# Fitting a minibinder to ribose/galactose isomerase

A phenylalanine ring on a helix of bacterial ribose/galactose isomerase marks the site explored here. Polar, charged and hydrophobic side chains follow it along the helix, with a strand and a tyrosine-bearing loop nearby.

Target sequence: MIYLNMQVVYIGADHRGFNLKEKLKIWLAEEGVKTTDIGNNVYDQTDDYPDFAIKLGESVSRDRSMGILICGSGVGMVAAVNKVKGIRSGLCLSPKETYYGRNDDDMNVLCLSADLIDEDSNREIVKTFLNTPFGSEERYIRRINKIKEYENRT

Starting minibinder: EKETITLDPAKDKLKLVLADDSPLSVYQALPPEDLTEFDGLKVYTYNFLLDKDGKAVYAILNAKDEDGNQLSAIFRAIAENTFELIAIQ

Backbone model:
């Protein structure tokens, strides 16, 4: 069960993540969670994951919202979206890893692998992502501010 | 007060997106001639989720206009070719 009453969660995927993205959109809709799909909305074997990562990252950063990105391994999505100022993203392959990403690091973009773990595992990761608030402890905030300071020096 | 729509996924032109082991397979189609708009936006693609017997369980239609406004409408099958709107995004 998803307990957060989120108004918008952004979602995006390249061709490798397309199927999982469509299924997550449906499952989240059934749970009462609305998503905004920033692409790809057409299956295209030639698309490139950075196009979706950057677009999603800019939307999450602008709205101070949350997002989900999906590709084959998930690694490229993390690399690309973390270039966007204000984004803290990780590849999560387990609910426990996802809990700490949310609780300790205020992870605002979850990257999923369509290839490395099954659909049910990815659903549990998404549940954890959406249901875990940031822990808001001083040491967590201090560490995040060091990242933000670096982002602002460029 | 849920909206419903008639879609016929048994027609030709469905393209399987990726084969996987899931109980639902994702197929993509271009919009049929008789359903080209939704909420005033032009529908440009449909995705159907079919079970292993080939029955559509969900449909997602994507629509946009020239000004960059867009939406996705998510439907759940409630009878053959009849789909109930469950979300607009």
């Amino acid at each position: 069960m998803i307990y957060l009453n989120m108004q918008v969660v952004y979602i995006g995927a390249d061709h490798r993540g397309f199927n999982l993205k469509e299924k997550l959109k449906i499952w989240l809709a059934e749970e009462g969670v609305k998503t905004t799909d920033i692409g790809n909305n057409v299956y295209d074997q030639t698309d490139d994951y950075p196009d979706f990562a950057i677009k999603l990252g800019e939307s999450v950063s602008r709205d101070r919202s949350m997002g989900i990105l999906i590709c084959g391994s998930g690694v490229g999505m993390v690399a690309a979206v973390n270039k966007v100022k204000g984004i803290r993203s990780g590849l999560c392959l387990s609910p426990k890893e996802t809990y700490y990403g949310r609780n300790d690091d205020d992870m605002n973009v979850l990257c999923l692998s369509a290839d490395l773990i099954d659909e049910d595992s990815n659903r549990e990761i998404v549940k954890t992502f959406l249901n875990t608030p940031f822990g808001s402890e001083e040491r967590y905030i201090r560490r995040i501010n060091k990242i933000k300071e670096y982002e602002n020096r460029t | 007060e849920k909206e419903t729509i008639t879609l016929d996924p048994a027609k030709d032109k469905l393209k399987l997106v990726l084969a996987d082991d899931s109980p639902l397979s994702v197929y993509q189609a271009l919009p049929p001639e008789d359903l080209t708009e939704f909420d005033g936006l032009k529908v440009y693609t449909y995705n159907f989720l079919l079970d292993k017997d080939g029955k559509a369980v969900y449909a997602i239609l994507n629509a946009k206009d020239e000004d960059g406004n867009q939406l996705s409408a998510i439907f759940r099958a409630i009878a053959e070719n009849t789909f109930e709107l469950i979300a607009i995004q």

All structures are computed rather than measured, and every effect described rests on how a prediction model rates the interface.

The 89-residue binder lays its strands and a loop against the target helix around F18 to E30, and also reaches target T35 and the loop from N41 to Y43. Each round mutates the working design, the best binder so far.

## The helix face and its borders

Round 1. Binder Y58 rests against target I26 and hydrogen-bonds to E30, while binder R76 forms a salt bridge with that glutamate. What do Y58W and R76N do?

Result: Binding is predicted to weaken greatly, and the binder cannot be placed reliably. Removing both the hydroxyl and the positive charge probably leaves target E30 poorly partnered.

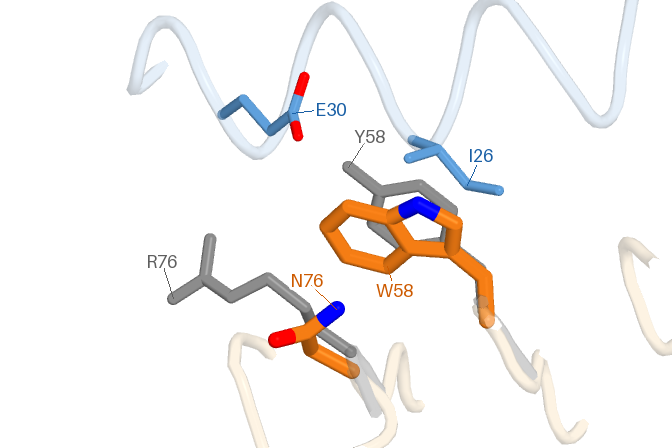
Y58W and R76N beside target I26 and E30, with old side chains gray, new ones orange and target residues blue. These views use one predicted model apiece and draw its polar contacts as dashes; a bond that most other predictions lack is treated as absent in the text.

Round 2. Binder L24 hydrogen-bonds through its backbone to target K23, and binder Q89 hydrogen-bonds to target T35. How do L24K and Q89I fare?

Result: The modelled interaction gets much weaker, with no dependable arrangement. Lysine may repel target K23, and isoleucine's side chain cannot hydrogen-bond to T35.

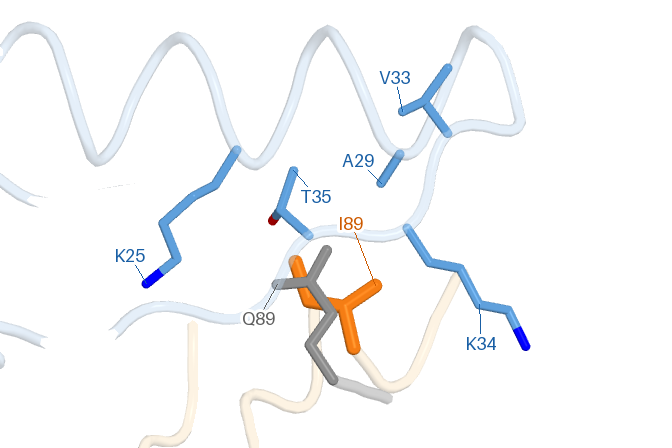
Q89I with target K25, A29, K34 and T35.

Round 3. Binder D20 hydrogen-bonds to target N19 and pairs with the charge of K23, whereas binder A87 only grazes target A29. What follows from D20W and A87N?

Result: This variant is predicted to bind far more weakly, and its placement is uncertain. Trading a small, charge-matched side chain for a bulky ring is a plausible cause, though A87N may contribute.

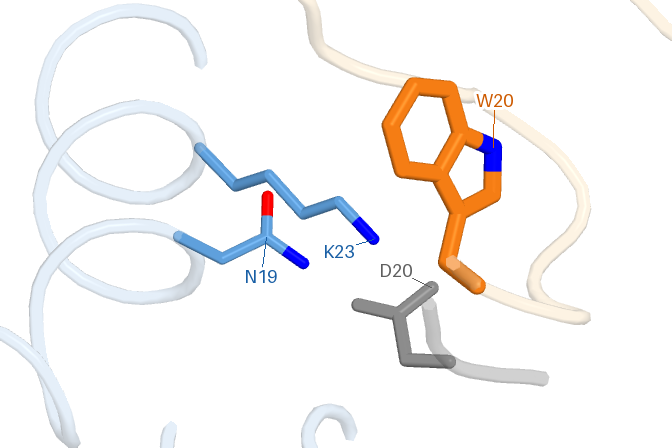
D20W with target N19 and K23.

Round 4. Binder N47 touches target F18 and hydrogen-bonds to E22, while binder Y58 spans target I26 and E30. What if they trade side chains, as N47Y and Y58N?

Result: The swap is predicted to weaken binding sharply, and no trustworthy complex emerges. Tyrosine may crowd position 47, while asparagine may be too short at 58.

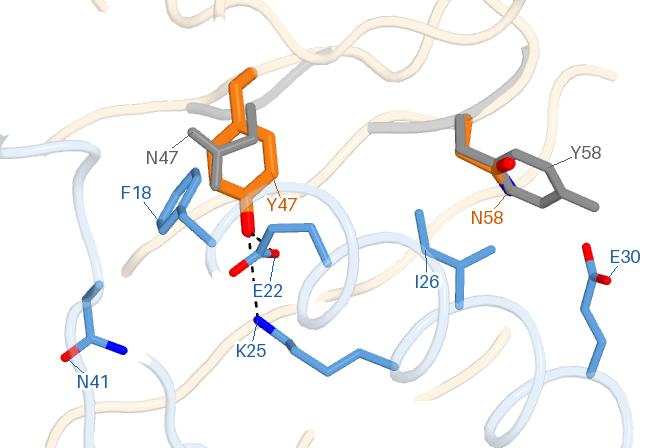
N47Y and Y58N with target F18, E22, I26 and E30.

Round 5. Binder N47 and Q89 hydrogen-bond to target E22 and T35, respectively. What happens with N47K and Q89N?

Result: Predicted binding is essentially unchanged, so neither is kept. Binder K47 forms a salt bridge with target E22 but sits near target K21 and K25, so attraction and repulsion may cancel. Binder N89 preserves the bond to T35.

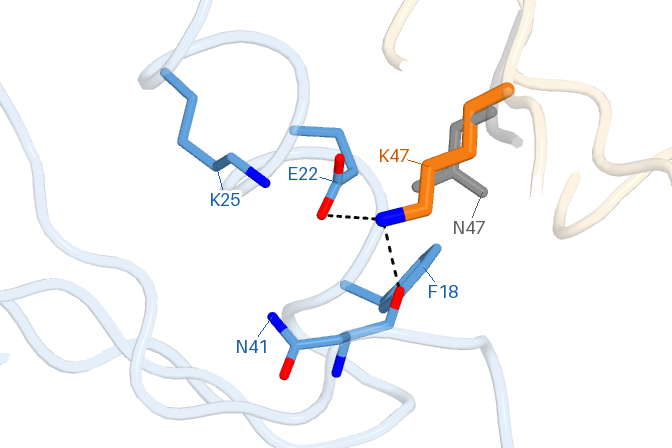
N47K with target F18, E22, K25 and N41.

## The loops on both sides of the interface

Round 6. Binder Q28 lies against target V42 and hydrogen-bonds to the backbone of N41 and Y43, while binder N47 meets target F18 and E22. How do Q28T and N47Y fare?

Result: The modelled interaction becomes far weaker, without a reliable binding position. Threonine probably cannot reach the target backbone, and tyrosine may again be too bulky.

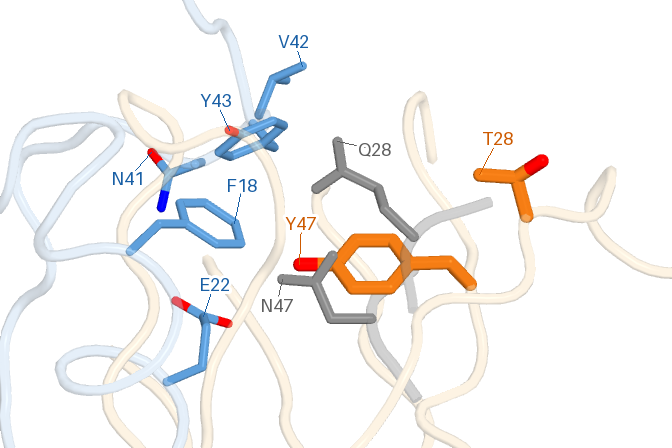
Q28T and N47Y, overlaid on the earlier design's pose, with target F18, E22 and N41 to Y43.

Round 7. The backbone of binder L18 hydrogen-bonds to target N19, and binder S22 bonds to target K23 and E119. What do L18F and S22K do?

Result: They are predicted to weaken binding. The new ring touches target F18, N19 and Y43, but the backbone bond disappears and binder V17 and N47 lose contact with target F18. Binder K22 hardly engages. The added packing apparently cannot cover these losses.

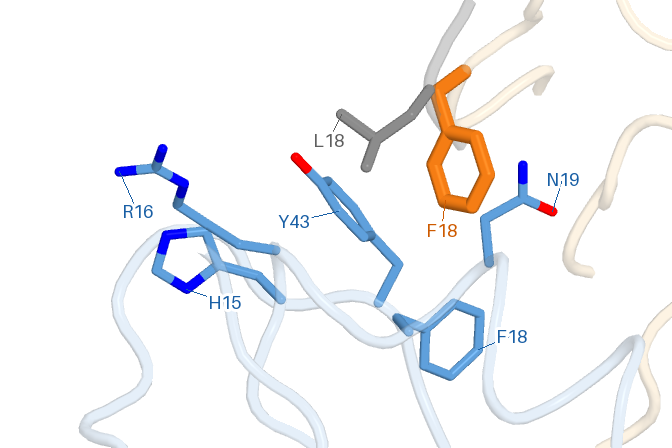
L18F with target F18, N19 and Y43.

Round 8. Binder Y44 lies against target N41 and V42, hydrogen-bonding to the former, and binder Q89 bonds to target T35. What comes of Y44F and Q89N?

Result: The pair is predicted to strengthen binding and enters the working design. Binder F44 keeps the packing, N89 rests against target K34 and T35, and binder S72 gains a hydrogen bond to target K25. Both mutated positions lose their hydrogen bonds, suggesting that fit matters more here, though neither mutation can take sole credit.

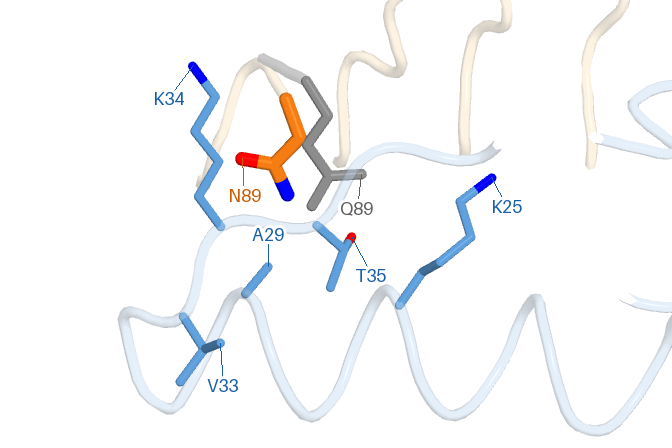
Q89N with target K25, A29, K34 and T35.

Round 9. Binder F44 now covers target N41 and V42, and binder R76 still pairs with target E30. What is the effect of F44N and R76N?

Result: Much weaker binding is predicted. Neither asparagine holds a lasting contact, which suggests that the ring, the salt bridge or both are important.

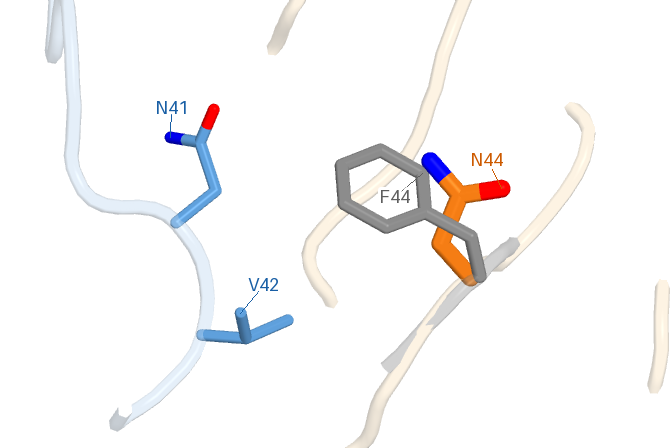
F44N with target N41 and V42.

Round 10. In the working design, binder S22 hydrogen-bonds to target K23, and binder Q70 to target N41. How do S22G and Q70K fare?

Result: The variant is predicted to bind more tightly and becomes the working design. Both new residues merely brush the target, but binder D20 and N89 regain hydrogen bonds to target N19 and T35, although D20 also nears the negative target E119. Glycine may let the loop settle better; the mutated residues' own contacts do not explain the gain.

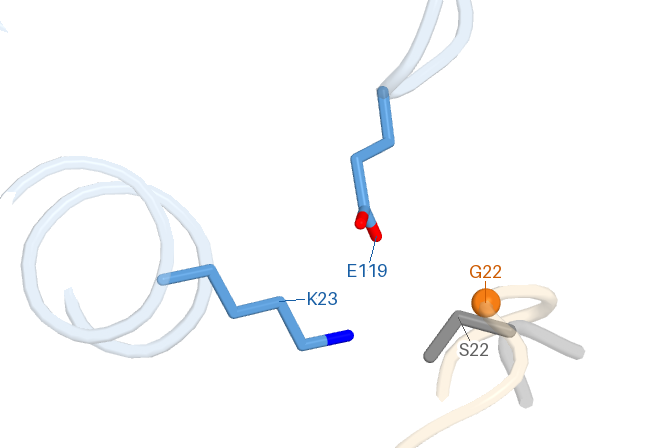
S22G with target K23 and E119.

## The binder's loop edge and strands

Round 11. Binder L18 bonds through its backbone to target N19, and binder I86 sits against target A29 and E30. What happens with L18K and I86L?

Result: The modelled interaction weakens greatly. Binder K18 keeps the backbone bond and adds a hydrogen bond to the backbone of target R16, while binder L86 scarcely reaches E30. Leucine's different branching may cost packing at the helix end.

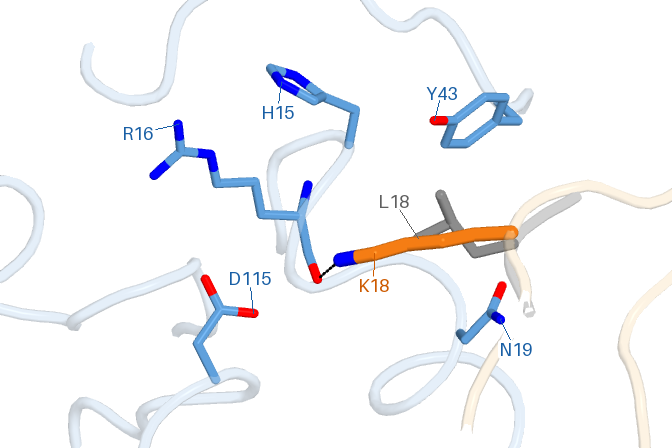
L18K with target H15, R16, N19 and Y43.

Round 12. Binder V26 touches target N19, and binder Q28 holds the target loop from N41 to Y43. What do V26R and Q28M do?

Result: They are predicted to weaken binding severely. Neither keeps a stable contact, and binder V17, L18 and D20 lose their links to target F18, N19 and K23, respectively. Methionine lacks glutamine's amide, and arginine may displace the neighboring binder loop.

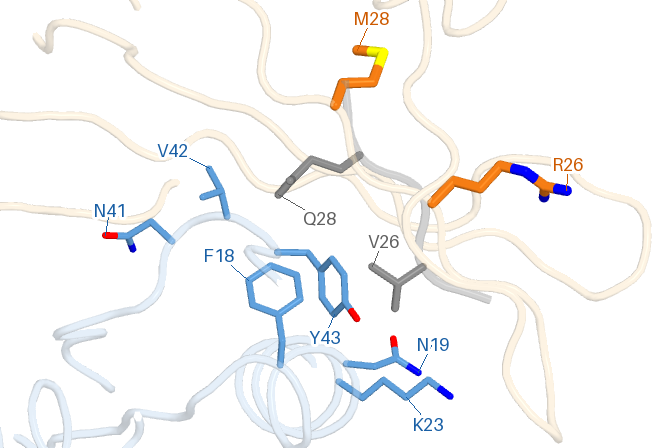
V26R and Q28M with target N19, K23 and N41 to Y43.

Round 13. Binder L18 has its backbone bond to target N19, whereas binder E33 makes no consistent contact. What follows from L18K and E33D?

Result: The variant is predicted to bind much more weakly. The backbone bond survives and binder D33 stays off the target, so the contacts offer no clear explanation.

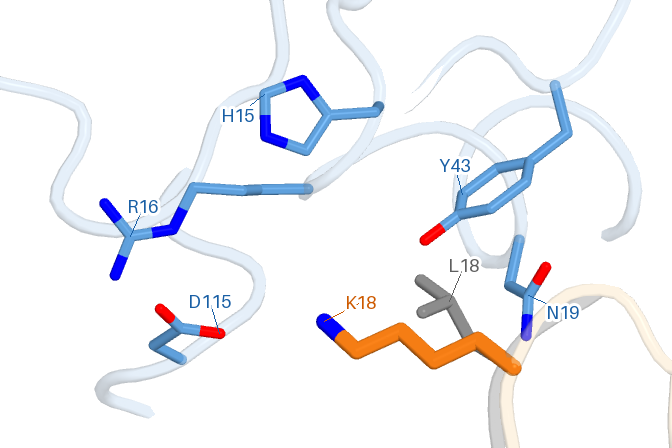
L18K with target R16, N19, Y43 and D115.

Round 14. Binder Q28 hydrogen-bonds to the backbone of target N41 and Y43, while binder K70 just skims N41. How do Q28W and K70Q fare?

Result: Predicted binding falls steeply. Binder W28 only grazes target Y43, and Q70 makes little contact. Losing the amide's hold on the target loop is the likely reason, consistent with the threonine and methionine variants.

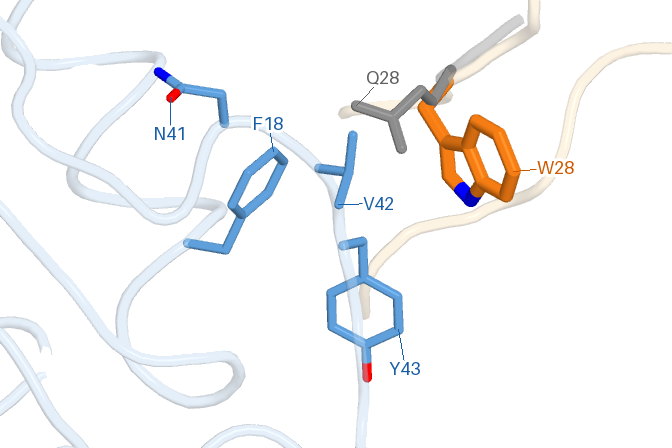
Q28W with target F18, N41, V42 and Y43.

Round 15. Binder V17 nestles against target F18 and Y43, and binder I60 against target E22 and I26. What comes of V17K and I60L?

Result: The modelled interaction gets far weaker. Binder K17 leaves the rings, its loop loses hydrogen bonds to target N19, and binder L60 now touches target K25 and I26. A charge probably suits the aromatic patch poorly, though I60L may also matter.

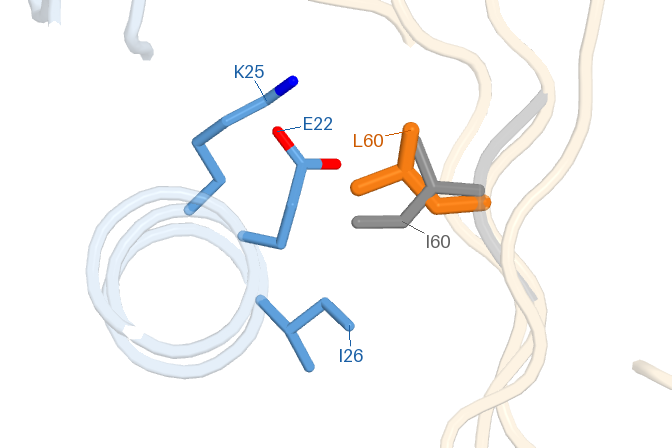
I60L with target E22, K25 and I26.

Round 16. Binder L18 meets target N19 through its backbone, and binder L35 has no regular target partner. What do L18K and L35I do?

Result: Predicted binding stays about level, and the working design is retained. Binder K18 keeps the N19 bond and reaches the backbone of target R16, while I35 remains disengaged. Lysine can thus be tolerated here, so the earlier losses may reflect its companion mutations or the combinations.

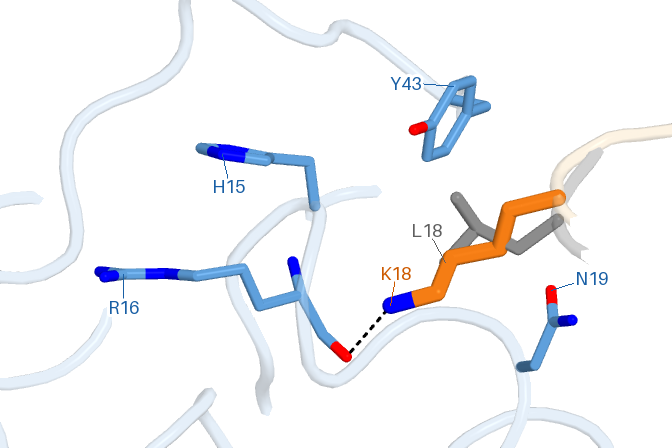
L18K with target H15, R16, N19 and Y43.

## The whole interface

The best design comes from round 10 and carries S22G, Y44F, Q70K and Q89N. It is predicted to bind much more tightly than the starting design, with a confidently modelled interface.

Final sequence: EKETITLDPAKDKLKLVLADDGPLSVYQALPPEDLTEFDGLKVFTYNFLLDKDGKAVYAILNAKDEDGNKLSAIFRAIAENTFELIAIN

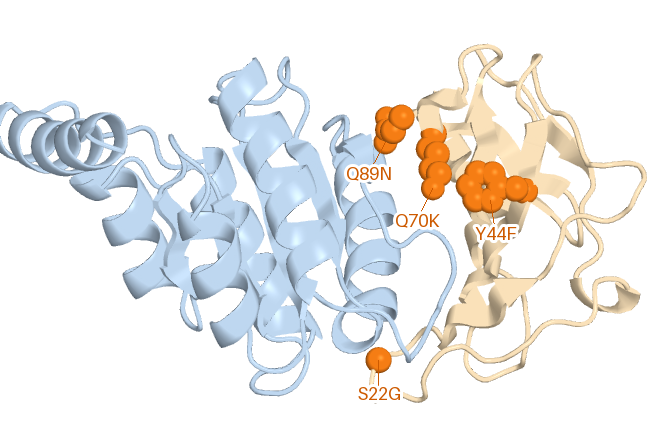
The final complex, with the target pale blue, the binder pale orange and side chains that differ from the start as orange spheres.

Along the target helix, the predictions favor hydrophobic binder residues (L49, I60 and I74) around target I26, with binder I86 against A29 and E30. They also favor matched polar partners: binder D20 for target N19 and K23, binder N47 for E22, and binder Y58 and R76 for E30.

At the target loop, they favor a small hydrophobic V17 against target F18 and Y43, a Q28 amide that reaches the target backbone, and an aromatic ring at binder position 44. Glycine at 22 and asparagine at 89 suit the binder's edges.

The predictions argue against bulky rings at binder positions 20, 28 and 47, positive charges at 17, 24 and 26, and removing the partners of target E30. Because every round pairs its mutations, each of these single-position preferences remains an inference.